# Mutating a nanobody against a WLM domain protein

The surface that the nanobody covered combined a helix bearing aromatic and acidic side chains with neighbouring loops that offered exposed backbone and hydrophobic patches. It belonged to a WLM domain-containing protein from Eubacteriales, and the sequence used may be just one domain. All structures and binding changes here came from computer prediction rather than laboratory measurement.

Target: MLTEQEQQYFDDIVTNIKLKFNIIIPILAYDHGKVEGYENALGIAYADENKKVYQITVDEFFIHECYCDHRWSQGIRGANSWPKLEPESLEGLICHEIAHMKYLRHGRWHKRETERLFNVISNEHSQSA

Starting nanobody: QVQLVESGGGLVQAGGSLRLSCAASGIIIEFDYMAWYRQDPGKQRALVARISILGGTFYDDSVKGRFTISRDNAKNTVHLQMNSLKPEDTAVYYCNALDSEDSARYWGQGTQVTVSS

Predicted complex (target, then binder):
Amino acid sequence: MLTEQEQQYFDDIVTNIKLKFNIIIPILAYDHGKVEGYENALGIAYADENKKVYQITVDEFFIHECYCDHRWSQGIRGANSWPKLEPESLEGLICHEIAHMKYLRHGRWHKRETERLFNVISNEHSQSA
Amino acid sequence: QVQLVESGGGLVQAGGSLRLSCAASGIIIEFDYMAWYRQDPGKQRALVARISILGGTFYDDSVKGRFTISRDNAKNTVHLQMNSLKPEDTAVYYCNALDSEDSARYWGQGTQVTVSS
């Protein structure tokens, strides 16, 4: 279960991404340990019988890790603060799952779309700084 | 079908040592990092130590100088050498591994470490 601070951190990132790409489907935190067959997935894109993605979930522990890394980067030390060694950011994972709205299978086209989405987010941050 | 299998937990007196081991079974995956987490009742799992595939390490301040993480990439194993154990180190310890290529994180079943005073 996420703390209020972790949930707010996640919600702010989700809101920004949804506005940027006009995403209307839910992107939610969930305990993937309770999802049979997907217990190890950091993110899940849920598709209907027509292969249309209708929901995305991000594993709660991954969100916790990202928040701990965020606290570490801000200079906060102590409980729930450590650097991630994992290269994937929370934004990067969300872009990975959003790319399934175009390319349900992992492959060359899904990877290209993931990179395109992430580059848009990253370039906007660079320009606005 | 990847399973992480932990061993080496148990009961030990304060000041003693334990060595936790964790091996990946099934299809061999090259993990970007392997780590040990601990869980206290009612709390989220907290990082104890982490080691990247290139050997970079991170330790929680409470274990620095007492615990040493190491990995054998050829065997997909990770170890935690726990020295100078304190009653406060009592917890369930979980092995964790990350495969960034498939965005997948794997957990072991947990092993109990109990340090008596």

Numbering ran sequentially along each chain, not by an antibody scheme. At the start, framework residues Y37, R45 and W107 gathered around target F61, CDR2 met target W72 and the W82 loop, and CDR3 ran alongside target N40 and L42. Each round mutated the current lead, meaning the best nanobody so far.

Round 1. Together, S52L, L98R, S103A and R105L were predicted to weaken binding. R105 had formed salt bridges with target E65 and E86, which leucine could not make. Losing them may have hurt, but the variant had no reliable placement in which to check.

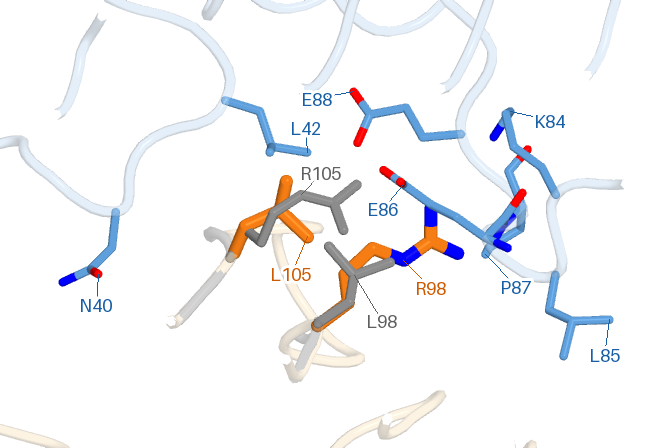
R105L and L98R overlaid on the earlier pose, with old side chains gray, new ones orange and target residues, including N40, L42 and E86, blue. Dashes in these pictures mark polar contacts in a single prediction; the text goes by what most predictions agree on, which may be fewer bonds.

Round 2. S52H with R105V gave a poorer predicted binder, with no dependable pose. S52 had made no steady contact, so the likelier cause was valine, which lacked arginine's charge and its reach toward target F61 and the glutamates.

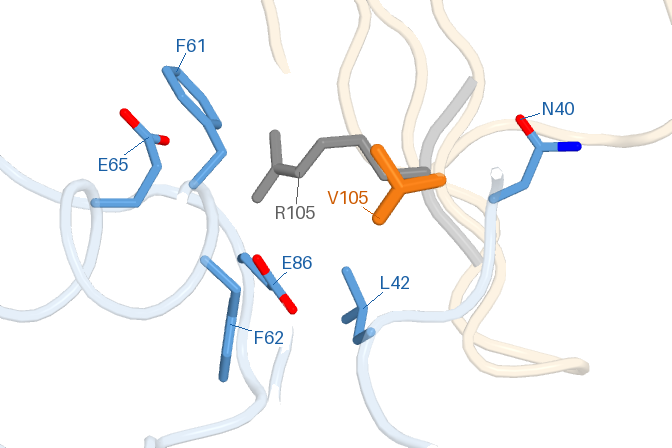
R105V overlaid on the earlier pose, near target F61, E65 and E86.

Round 3. With R50K and S100D, the modelled interaction got weaker and its geometry became uncertain. R50 had hydrogen-bonded to the backbone of target P83, and S100 had rested on target P87. Lysine may have missed that bond, or the acidic loop may have repelled aspartate.

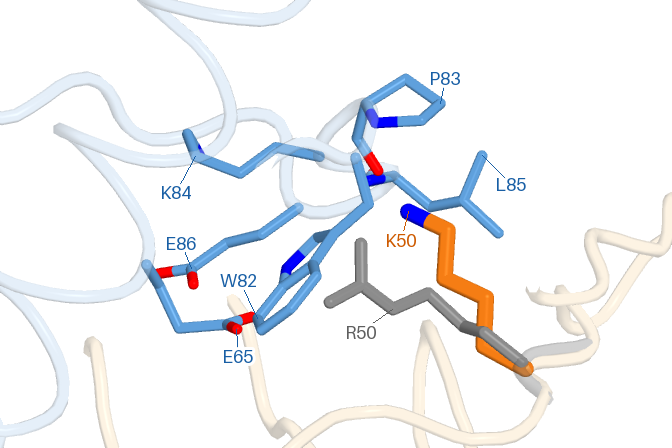
R50K overlaid on the earlier pose, near target P83, L85 and E86.

Round 4. Y33K and R105N weakened predicted binding, and no clear binding mode emerged. Y33 had lacked a steady partner. Asparagine at 105 was polar but short and neutral, suggesting that polarity alone could not replace the salt bridges.

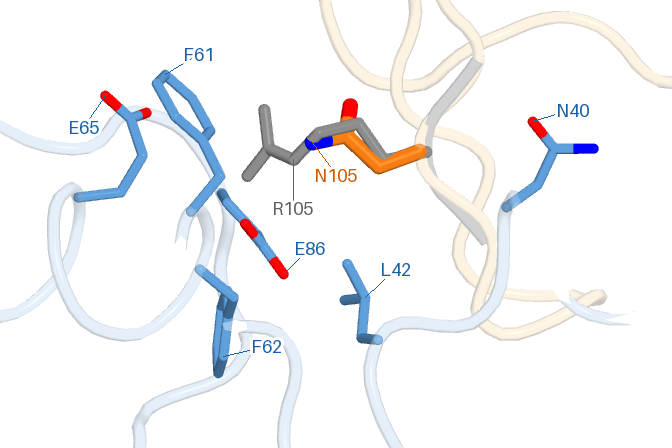
R105N overlaid on the earlier pose, near target N40, E65 and E86.

Round 5. Y33L, R50K, S103K and R105K made a poorer predicted binder. Lysine preserved both arginines' charges but not their flat, hydrogen-bonding tips, and it added bulk where S103 had paired backbones with target L42. With the pose unresolved, the cause stayed open.

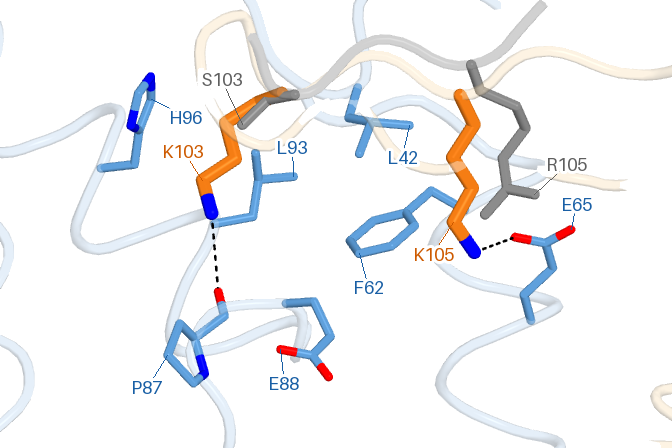
S103K and R105K with target L42, E65, E88 and H96.

Round 6. Y33G plus R105K was also predicted to weaken binding, and the complex could not be placed reliably. Lysine may have been unable to span target E65 and E86 as arginine had, although glycine could also have loosened CDR1.

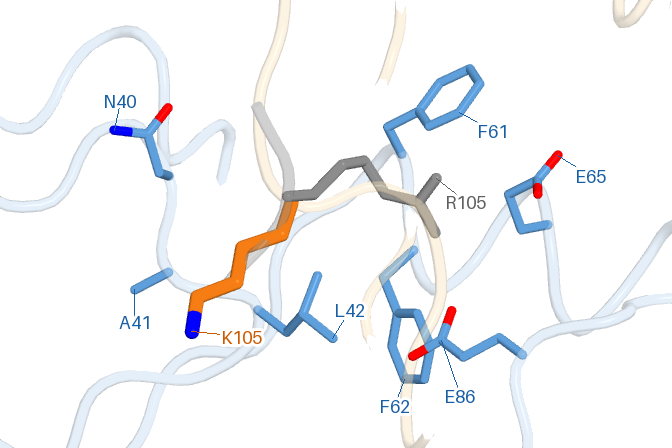
R105K overlaid on the earlier pose, near target F61, E65 and E86.

Round 7. After F58I and S100K, the modelled interaction was weaker. The F58 ring had lain against target W72, W82 and P83, a patch that isoleucine might cover less well. The new contacts were uncertain, and lysine beside target P87 may have contributed.

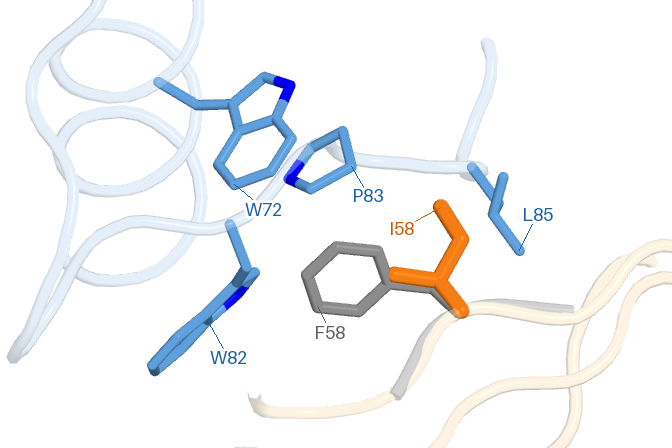
F58I overlaid on the earlier pose, near target W72, W82 and P83.

Round 8. F58Y, S100Y, S103I and R105T produced a poorer predicted binder, so the starting design remained the current lead. Threonine removed the charge facing target E65 and E86, while the other three contact residues grew. No trustworthy pose distinguished these effects.

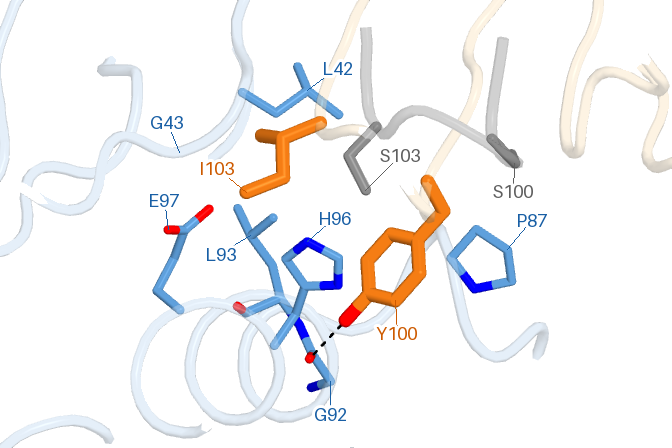
S103I and S100Y with target L42, P87, H96 and E97.

Round 9. Y33V and A104Q were predicted to strengthen binding greatly, and both were carried forward. Unlike tyrosine, V33 nestled against target L85 and E86, whereas Q104 only grazed the target N40 loop where alanine had packed. R50 exchanged its backbone bond for a salt bridge to target E86, and L98 and R105 reached target L42, although Q44 and R45 each lost a hydrogen bond. The smaller valine may have allowed a closer fit, but neither mutation was tested alone.

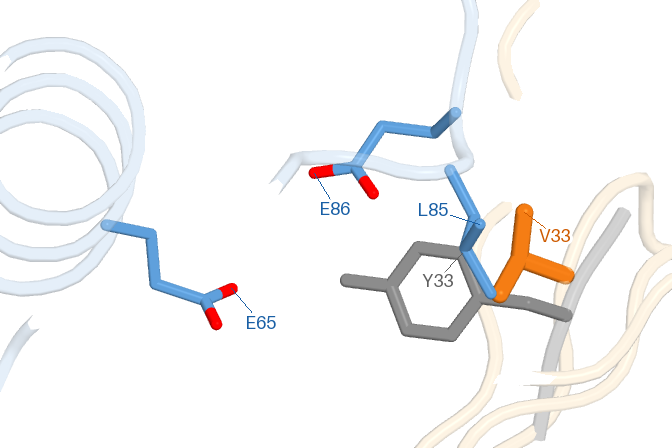
Y33V with target E65, L85 and E86.

Round 10. F31E, G56S, F58K and D102Q weakened the modelled interaction. Q102 gained a hydrogen bond to target H106, but E31, S56 and K58 had no steady partners. The loss of F58's aromatic packing and of the R50 bridge to target E86 plausibly outweighed that gain.

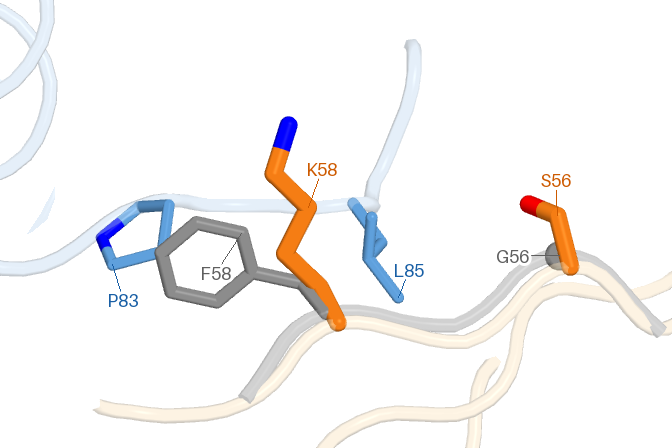
F58K and G56S near target P83 and L85, with the old binder overlaid on the new pose.

Round 11. V33F, R50K, D102S and R105K yielded a far poorer predicted binder, lacking any convincing placement. Both arginines had bridged to target E65 and E86, and lysines may have fitted that network badly. Phenylalanine also restored bulk where valine had met target L85.

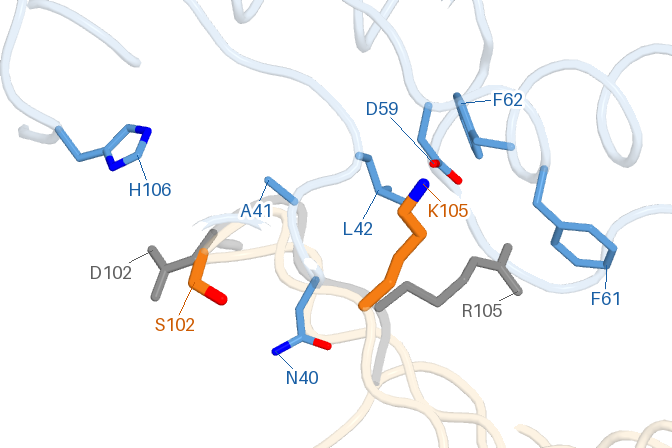
R105K and D102S overlaid on the earlier pose, near target N40, L42, F61 and H106.

Round 12. With G56W and R105Y, predicted binding became much weaker and the pose unreliable. Tyrosine could not supply R105's salt bridges, and tryptophan may have crowded the spot where G56 had skimmed target L85.

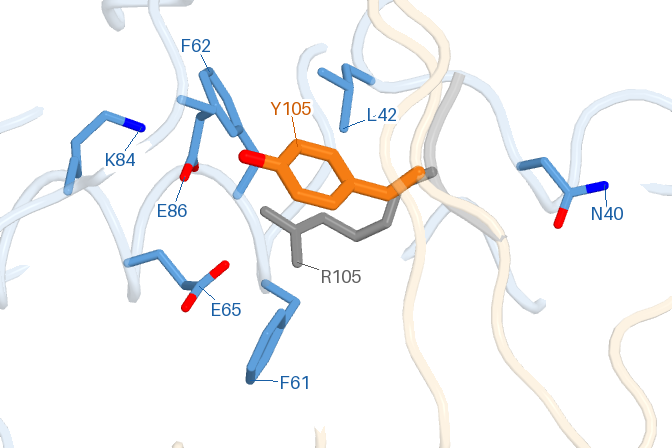
R105Y overlaid on the earlier pose, near target L42, E65 and E86.

Round 13. S52R and E101D gave a better predicted binder, which became the current lead. Neither position had made steady contact before, and now R52 merely brushed target L85. A35 and Y37 also settled against that leucine, while Q44 traded hydrogen bonds for contact with target F61. These small changes did not clearly explain the gain.

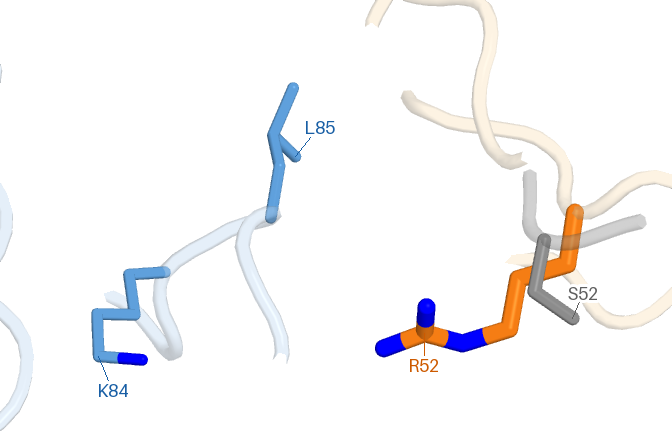
S52R with target K84 and L85.

Round 14. I53R, F58K, S100F and D102V strengthened the modelled interaction, and all were kept. The nanobody shifted. Where serine had scarcely reached target P87, F100 lay against target L42, F62 and E88, and its backbone hydrogen-bonded to target H96. V102 met target H106, while R53 remained free. K58 retained contact with target W72 and added a salt bridge to target D69, although V33 and A35 left target L85. The same lysine had found no partner in round 10, so its usefulness probably depended on the pose.

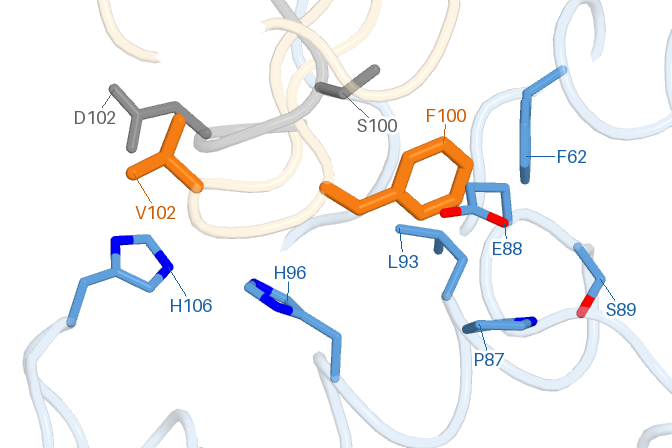
S100F and D102V with target F62, E88, H96 and H106.

Round 15. I29V and G56L left predicted binding about the same and were not kept. Neither position touched the target steadily before or after, and R52 lost its bond to the backbone of target E88 without evident cost.

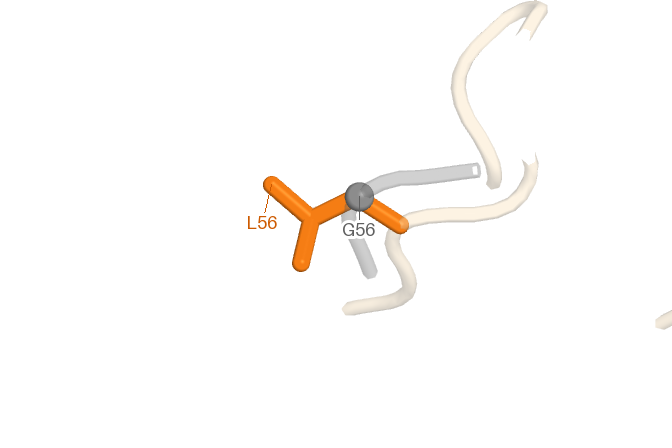
G56L, with no target residue near enough to be drawn.

Round 16. D32N with G56L made no appreciable difference to the modelled interaction, so the current lead stood. Asparagine removed a close approach of like charges between D32 and target E88. R53 bridged to that glutamate and R52 to target D69, while R105 lost its packing against target N40. The contacts did not explain why better charge pairing brought no gain.

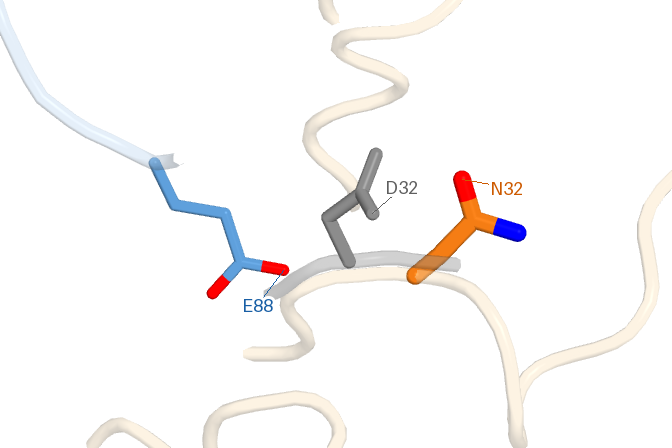
D32N with target E88.

The best design came from round 14 and was a far better predicted binder than the start, with a confidently modelled interface. It carried Y33V, S52R, I53R, F58K, S100F, E101D, D102V and A104Q.

Final nanobody: QVQLVESGGGLVQAGGSLRLSCAASGIIIEFDVMAWYRQDPGKQRALVARIRRLGGTKYDDSVKGRFTISRDNAKNTVHLQMNSLKPEDTAVYYCNALDFDVSQRYWGQGTQVTVSS

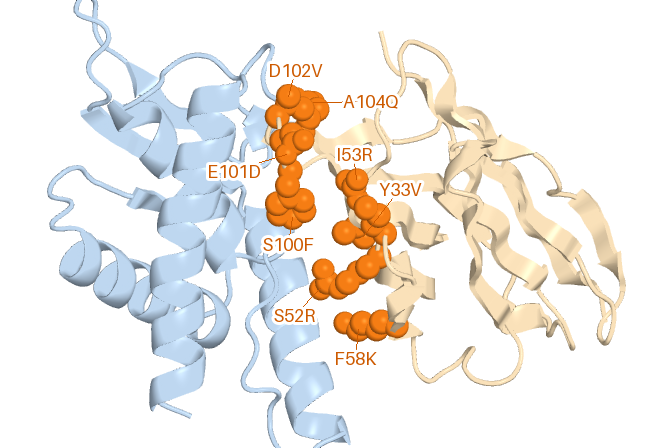
The final complex, with the target pale blue, the nanobody pale orange and the mutated side chains as orange spheres.

The predictions favored an interface carried largely by CDR3. Hydrophobic L98, F100 and V102 covered target L42, F62 and H106, small polar S103 hydrogen-bonded to target L42, G43 and E97, and acidic D101 paired with target K111. In the framework, the unmutated aromatics Y37 and W107 held target F61. Positive side chains suited the acidic patches, with R105, K58 and R52 meeting target E65, D69 and E88, respectively. A compact valine at 33 accompanied the largest gain, though its contacts did not survive the later shift.

The main change to avoid was replacing R105. Every variant that did so, even with lysine, was a poorer predicted binder, as was every variant carrying R50K. Because mutations always came in groups, these preferences remained inferences about the individual positions.